An arginine on one helix of the target, a globin from Staphylococcaceae, is the landmark of this site: both chains of the starting antibody Fv meet it. Nearby lie two methionines and, further along the surface, a pair of phenylalanines.

Target sequence: MTSPYEAIGQEKLYAVIDRFYDYVKADDRINHLFPAELNETARKQKQFLTQFLGGPSLYTEEHGHPMLRMRHLPFQITPAARDAWLENMHRALDDFEIDEPVKNYIFERLSLTATHMVNTE

Starting Fv: VH: QVQLVQSGAEVKKPGASVKVSCKASGYTSTSDTDNWVRQAPGQGLEWMGEINLLFNTKYYDEKFQGRVTMTRDTSISTAYMELSRLRSDDTAVYYCARGDYSIGDYLEYWGQGTTVTVSS VL: DIQMTQSPSFLSASVGDRVTITCRASQSIGNYLAWYQQKPEKAPKRLIYKASNLDSGVPSRFSGSGSGTEFTLTISSLQPEDFATYYCQQTVGMPLTFGQGTKLEIK

Here is the predicted structure of the unmutated complex.
Amino acid sequence: MTSPYEAIGQEKLYAVIDRFYDYVKADDRINHLFPAELNETARKQKQFLTQFLGGPSLYTEEHGHPMLRMRHLPFQITPAARDAWLENMHRALDDFEIDEPVKNYIFERLSLTATHMVNTE
Amino acid sequence: QVQLVQSGAEVKKPGASVKVSCKASGYTSTSDTDNWVRQAPGQGLEWMGEINLLFNTKYYDEKFQGRVTMTRDTSISTAYMELSRLRSDDTAVYYCARGDYSIGDYLEYWGQGTTVTVSS
Amino acid sequence: DIQMTQSPSFLSASVGDRVTITCRASQSIGNYLAWYQQKPEKAPKRLIYKASNLDSGVPSRFSGSGSGTEFTLTISSLQPEDFATYYCQQTVGMPLTFGQGTKLEIK
């Protein structure tokens, strides 16, 4: 079976992630949750999403277990922040040629994960 | 619905090993963590460790480090937990449980349990 | 490790009573807490995830609340089928520790 990573491909996935962070940087609803310079953030996200979508173990080879909930605990992740994050990711995915079933699967997986990072009402 | 069916009860002598199997059936594409939890007679639940298939990681509670091995054979949808150098205080019911890393590792599906009795 | 402490360890109540079980974490866990019900000789069953979200098929008399270090499970009107042992579990960090349990007996 083709993984979602194999279906979207590295070049396109990385482009989506770079576009996503361009949107995040410009979005006052959410940019306060991120460092001013996003280069390292984008690099880590490329590693994480590559592995999350069934590609090579780029994230765990460098960073070990993601421990996402623990890593996000110091930040106030509200439903509004989640919605802004998902909106920007959806826009970034829409900017590139991606088969609709693949795009929908990726977005559904990320939506579930983002929802479970909400820790503040 | 996912159903988890575990192998049958085991009686072991101290020093031996036991390997418990947990076969999944039913439909789900999102159950990607295998957890093992044990419960000694009259005692509470004790988390032992997990395999995360999404990130290809294993984490064992320090109490079991060096004695436990957890594996999953994806071709037959079966997880295994092996505990070596058994002692009488390893007598317990051993449960497999499944979570989904994307939605929080909350243990949604549980096997029926496997009783392991360690006696001399 | 994050320690989870439940209180009380034992609770006896009558059908129709309101019951509250408390779970305290040794450090903040946000809202990453689950509640499980276990009946004698049965596997645990998840009731609540993420502190307050009722699992599908769980009666509405069950509710969860709390964040940070203090959490509660409430049964608003106890029914005969609710006698069981209840466990909390934190899911923010490994190991995914359980509380010691609260055995609820029906008078």

All structures and binding effects here are computed, and none has been checked at the bench. Binder residues are marked HC or LC and numbered sequentially along each chain; unmarked residues belong to the target.

Initially, that arginine, Arg69, forms a salt bridge with HC Asp105. HC Leu54 and HC Phe55 cover the Phe48/Phe52 patch, while the third LC loop rests against Met67 and Met70.

Round 1 combines HC tyrosine 106 to histidine with LC lysine 50 to tyrosine, and the pair is predicted to bind worse. LC Lys50 had hydrogen-bonded to the Val118 backbone, while HC Tyr106 had no consistent contact. The variant cannot be placed reliably, so the cause stays open.

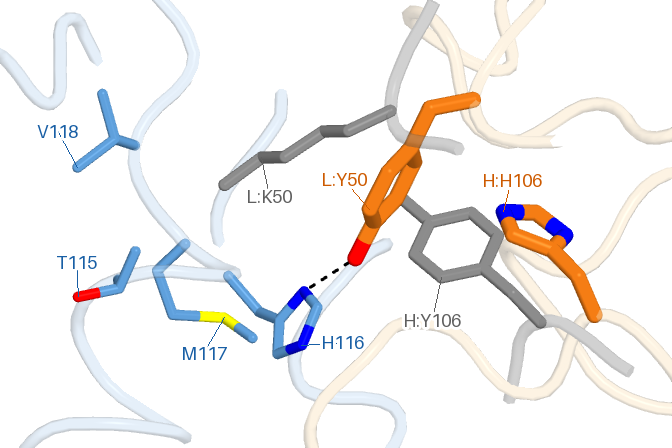
LC lysine 50 to tyrosine and HC tyrosine 106 to histidine, with old side chains gray, new ones orange, and target residues Thr115 to Val118 blue. These views use one predicted model apiece and draw its polar contacts as dashes; the text counts only contacts that most of the models share.

In round 2, HC glycine 104 to tyrosine and LC lysine 50 to asparagine leave predicted binding about level. The new ring lies against Thr115 and His116 and bonds to the Thr115 backbone, but the Val118 bond and the Arg69 salt bridge disappear. Gains and losses may cancel, and the starting design stays.

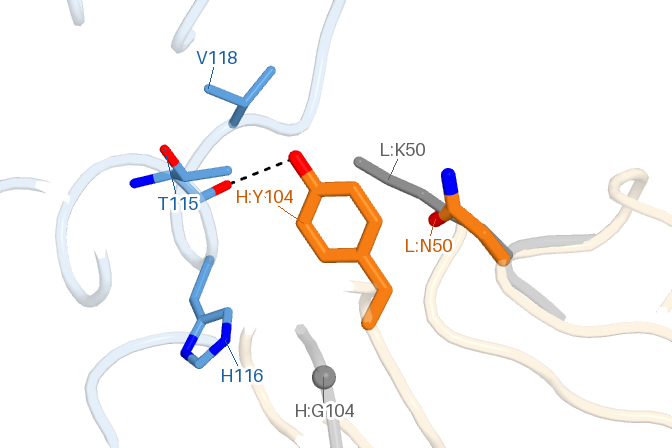
HC glycine 104 to tyrosine and LC lysine 50 to asparagine, overlaid near Thr115, His116 and Val118.

Round 3 changes HC serine 29 to glycine and HC phenylalanine 55 to asparagine, which is expected to reduce affinity sharply. No dependable pose emerges. HC Ser29 had no steady partner, whereas HC Phe55 lay against Phe48 and Phe52, so a polar amide facing that greasy patch is the likelier culprit.

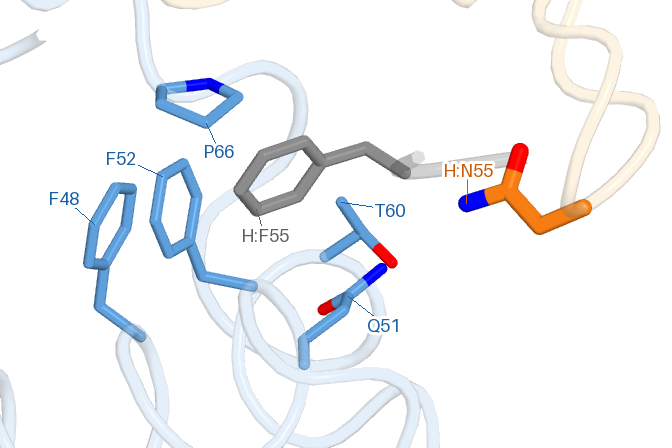
HC phenylalanine 55 to asparagine, overlaid beside Phe48, Gln51 and Phe52.

Round 4 changes HC leucine 54 to tyrosine and HC glycine 104 to serine, which is expected to enhance affinity. The tyrosine keeps leucine's contact with Phe52, reaches Thr113, and adds hydrogen bonds with Arg109 and Thr113. Elsewhere, HC Thr57 meets His65 and HC Tyr101 engages Arg69 and Met117, although the Val118 bond goes. Since HC Ser104 makes no lasting contact, the tyrosine probably contributes more, its ring and hydroxyl suiting the polar rim of a hydrophobic patch. Both mutations carry forward.

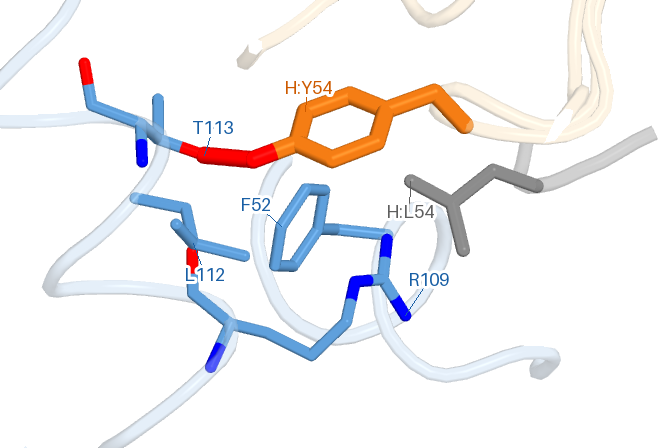
HC leucine 54 to tyrosine, overlaid among Phe52, Arg109, Leu112 and Thr113.

With HC tyrosine 101 to aspartate and LC valine 92 to tyrosine, round 5 is far inferior by the score to the best design so far. HC Tyr101 had leaned on Arg69 and Met117, and LC Val92 on Arg69, Met70 and Leu73. Both mutations alter the arginine's surroundings, but without a trustworthy pose neither can be singled out.

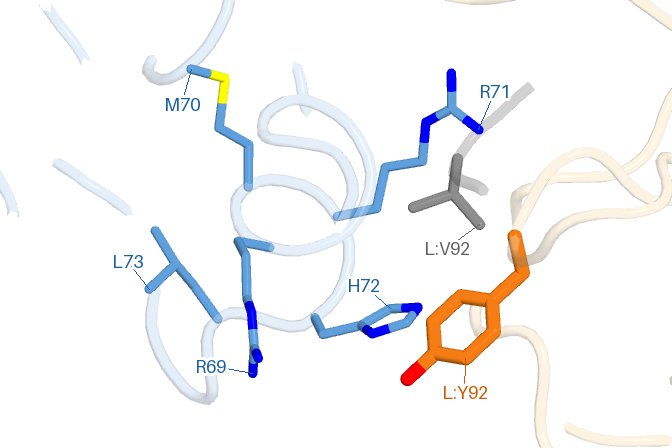
LC valine 92 to tyrosine near Arg69, Met70 and Leu73.

Round 6, LC methionine 94 to leucine, makes little predicted difference and is not kept. Leucine touches His65 and Met67 just as methionine does, suggesting that either medium-sized hydrophobic side chain will serve.

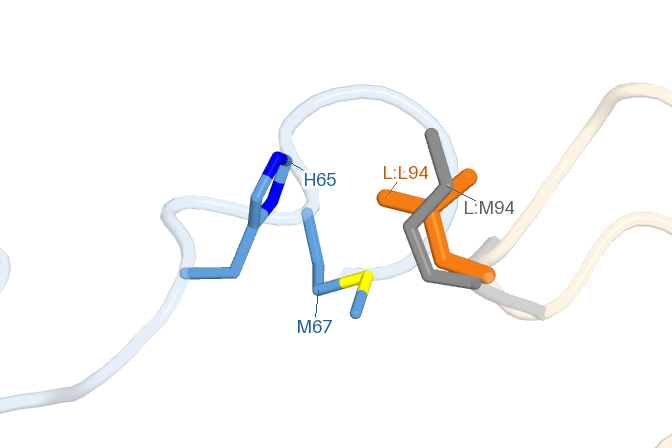
LC methionine 94 to leucine beside His65 and Met67.

Mutating HC tyrosine 59 to threonine in round 7 is expected to hurt. The ring had rested on His65 and Met67, while threonine only grazes His65 and seems too short to cover this loop.

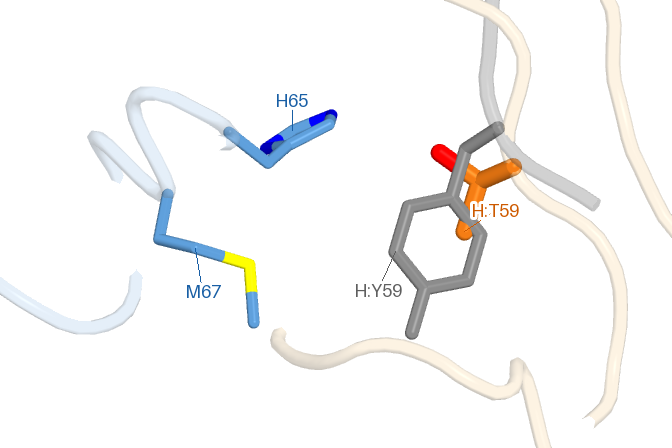
HC tyrosine 59 to threonine with His65 and Met67.

Round 8 takes LC valine 92 to glutamine and is predicted to diminish binding greatly. Valine had fitted against Arg69, Met70 and Leu73, and the variant has no reliable placement. This lone mutation suggests a need for something compact and nonpolar, which would also fit round 5.

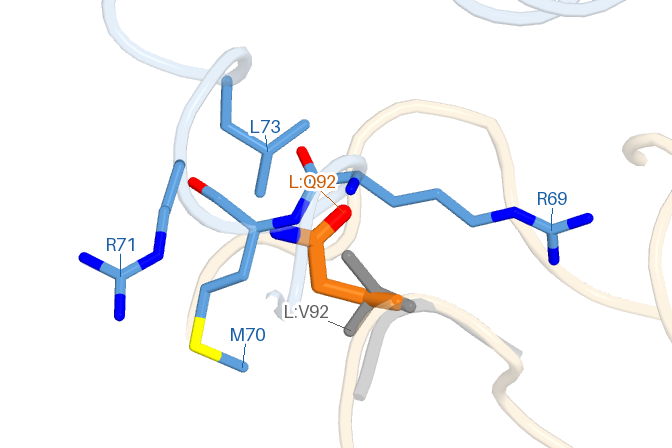
LC valine 92 to glutamine, superimposed near Arg69, Met70 and Leu73.

Round 9 pairs HC tyrosine 101 to glutamine with HC serine 102 to tyrosine and is inferior by the score. Glutamine gives up the contacts with Arg69, His116 and Met117. HC Tyr102 still touches Leu112 but lacks serine's backbone bond to His116. New contacts elsewhere, including HC Ile103 against His116, apparently fail to compensate.

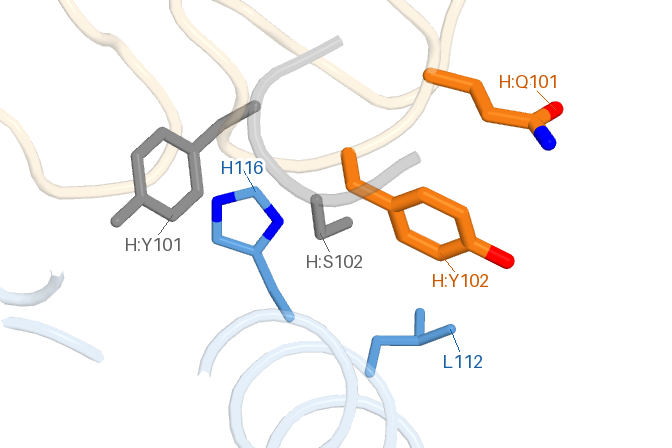
HC tyrosine 101 to glutamine and HC serine 102 to tyrosine, overlaid by Leu112 and His116.

In round 10, the variant with HC phenylalanine 55 to leucine is predicted to bind far better and becomes the best design so far. Leucine retains Phe48 and Phe52 while dropping contacts with Pro66 and Leu68 and a backbone bond to Gln51. Next door, HC Asn56 gains hydrogen bonds with Gln51 and the Phe52 backbone. The smaller hydrophobe may let the loop settle more snugly, so a residue's own contacts tell only part of the story.

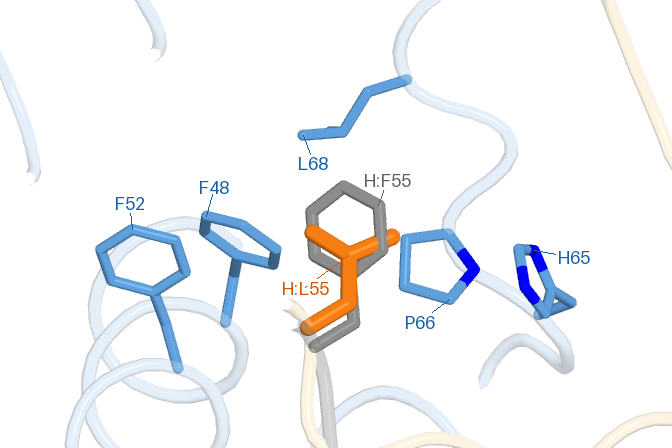
HC phenylalanine 55 to leucine among Phe48, Phe52, Pro66 and Leu68.

Round 11, HC leucine 55 to asparagine plus HC tyrosine 59 to arginine, is expected to hurt badly. The replaced residues had covered Phe48, Phe52, His65 and Met67. The new pose is uncertain, but losing nonpolar cover at both spots would agree with rounds 3 and 7.

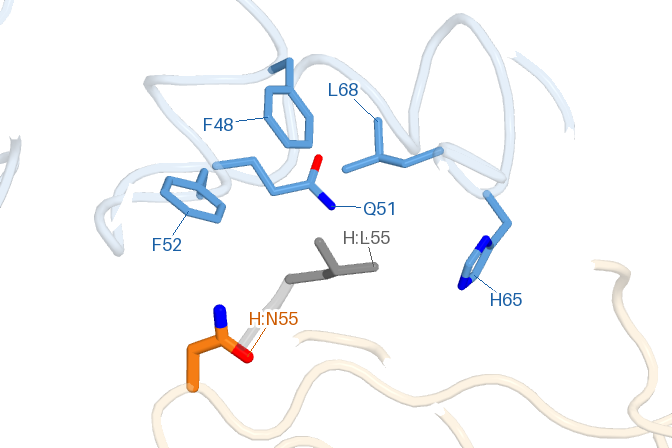
HC leucine 55 to asparagine, superimposed beside Phe48 and Phe52.

LC glycine 93 to methionine, in round 12, is roughly neutral by the score and is set aside. Methionine turns a glancing contact with Met70 into a fuller one, perhaps offset by LC Tyr32 losing its bond to the His116 backbone.

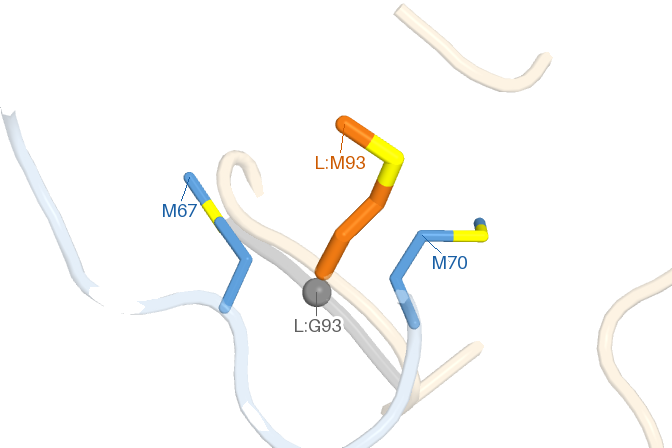
LC glycine 93 to methionine near Met67 and Met70.

Round 13 brings LC threonine 91 to tryptophan and LC methionine 94 to tyrosine, and predicted affinity falls steeply. The LC Thr91 backbone had bonded to Arg69, and LC Met94 had touched His65 and Met67. Two large rings may crowd this loop, though there is no firm pose to confirm it.

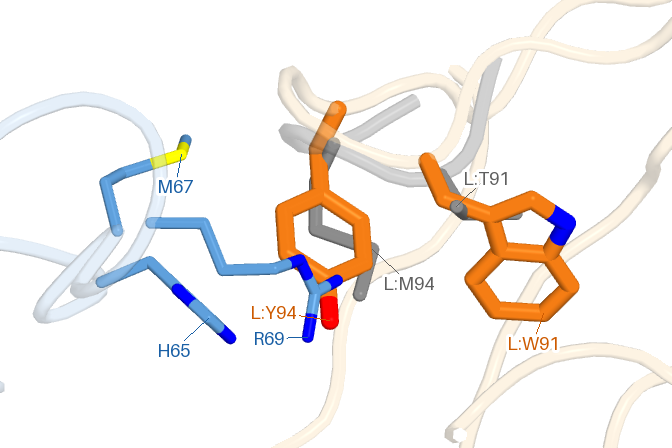
LC methionine 94 to tyrosine and LC threonine 91 to tryptophan by His65, Met67 and Arg69.

In round 14, HC serine 102 to proline with LC methionine 94 to tyrosine is predicted to bind much worse. Serine had touched Leu112 and bonded to His116 through its backbone. Proline restricts the backbone and has no amide hydrogen, but the geometry is unresolved and LC Tyr94 could equally be responsible.

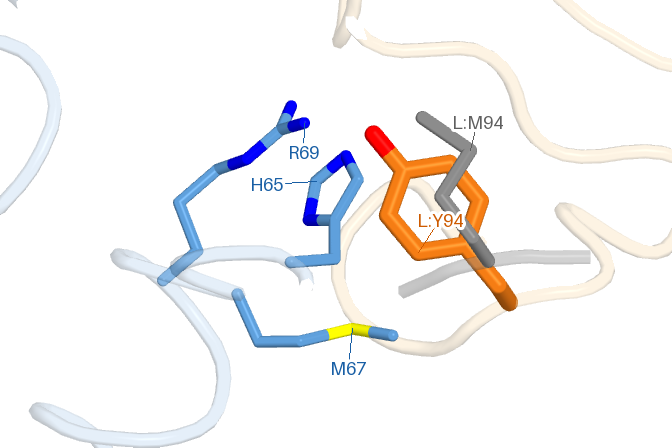
LC methionine 94 to tyrosine with His65, Met67 and Arg69.

Round 15 turns LC lysine 50 to histidine, with essentially no expected change in affinity. Lysine by now rests on His116; histidine only brushes it, while HC Tyr101 picks up contact there. The lysine stays, though it appears dispensable.

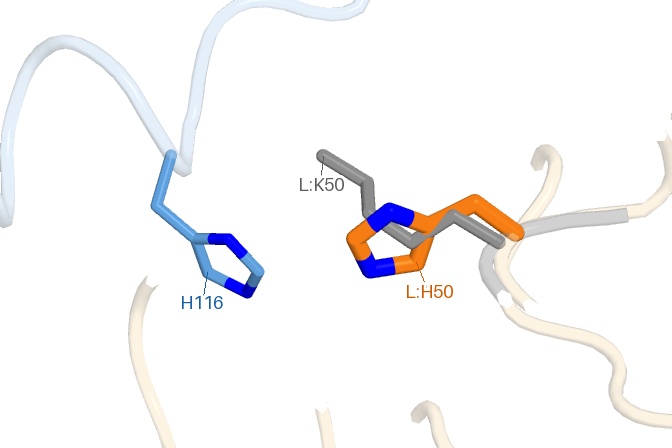
LC lysine 50 to histidine beside His116.

Round 16 joins LC threonine 91 to glycine with LC methionine 94 to tyrosine and is far inferior by the score. Both positions keep their contacts, and His116 trades a bond with HC Ser102 for one with LC Lys50, which hardly explains so large a drop. LC Tyr94 is common to rounds 13, 14 and 16, making it suspect, but it is never tested alone.

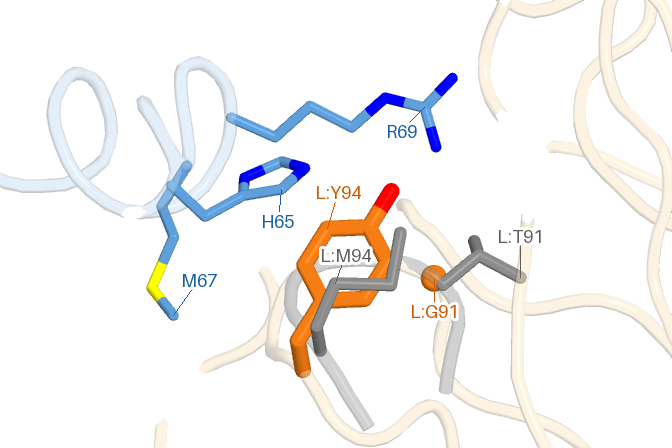
LC methionine 94 to tyrosine and LC threonine 91 to glycine near His65, Met67 and Arg69.

Round 17 combines HC serine 102 to leucine with HC serine 104 to glycine and is predicted to boost binding, so both are kept. Leucine preserves the Leu112 contact and the backbone bond to His116, and now also lies against that histidine. The restored glycine only skims Arg69 and His116. HC Tyr101 engages His116 more fully and LC Val92 gains a backbone bond with Met70, while LC Tyr32 and HC Tyr106 lose contacts. Better nonpolar cover around His116 is a plausible reason, although glycine's flexibility may contribute.

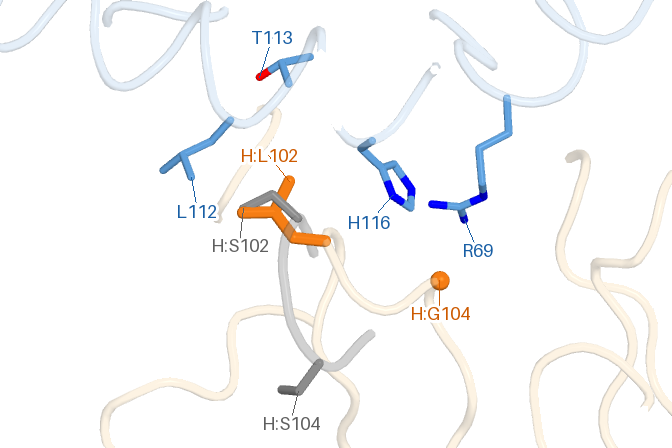
HC serine 102 to leucine and HC serine 104 to glycine among Arg69, Leu112, Thr113 and His116.

That variant is the best overall and is predicted to bind far better than the start, with a confidently modeled interface. Its net changes are HC Tyr54, HC Leu55 and HC Leu102.

Final Fv: VH: QVQLVQSGAEVKKPGASVKVSCKASGYTSTSDTDNWVRQAPGQGLEWMGEINLYLNTKYYDEKFQGRVTMTRDTSISTAYMELSRLRSDDTAVYYCARGDYLIGDYLEYWGQGTTVTVSS VL: DIQMTQSPSFLSASVGDRVTITCRASQSIGNYLAWYQQKPEKAPKRLIYKASNLDSGVPSRFSGSGSGTEFTLTISSLQPEDFATYYCQQTVGMPLTFGQGTKLEIK

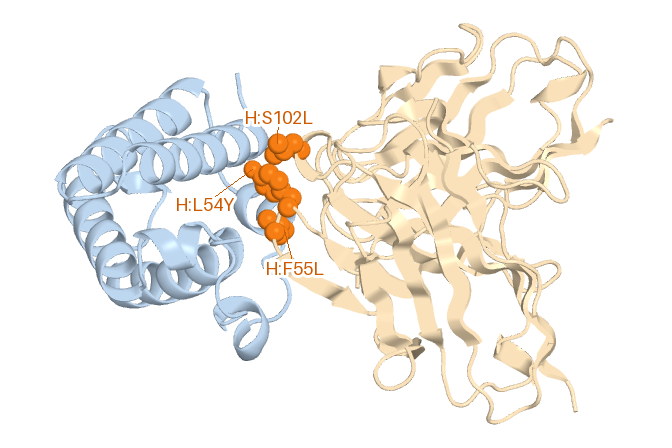
The final complex, with the target pale blue, the binder pale orange, and side chains that differ from the start as orange spheres.

For this target, the predictions favor well-sized hydrophobic side chains edged with hydrogen bonds. At Phe48 and Phe52, they prefer leucine at HC 55, alongside a tyrosine at HC 54 that also reaches Arg109 and Thr113. Around Arg69, Leu112 and His116, they favor tyrosine at HC 101 and leucine at HC 102, with HC Asp105, never varied, supplying the salt bridge. The stretch from His65 to Met70 is best served by an aromatic ring at HC 59, a compact valine at LC 92, and methionine or leucine at LC 94.

The clearest things to avoid are glutamine at LC 92 and shortening HC 59 to threonine. On evidence from paired mutations only, the predictions also disfavor asparagine at HC 55, aspartate or glutamine at HC 101, and bulky rings at LC 91, 92 or 94.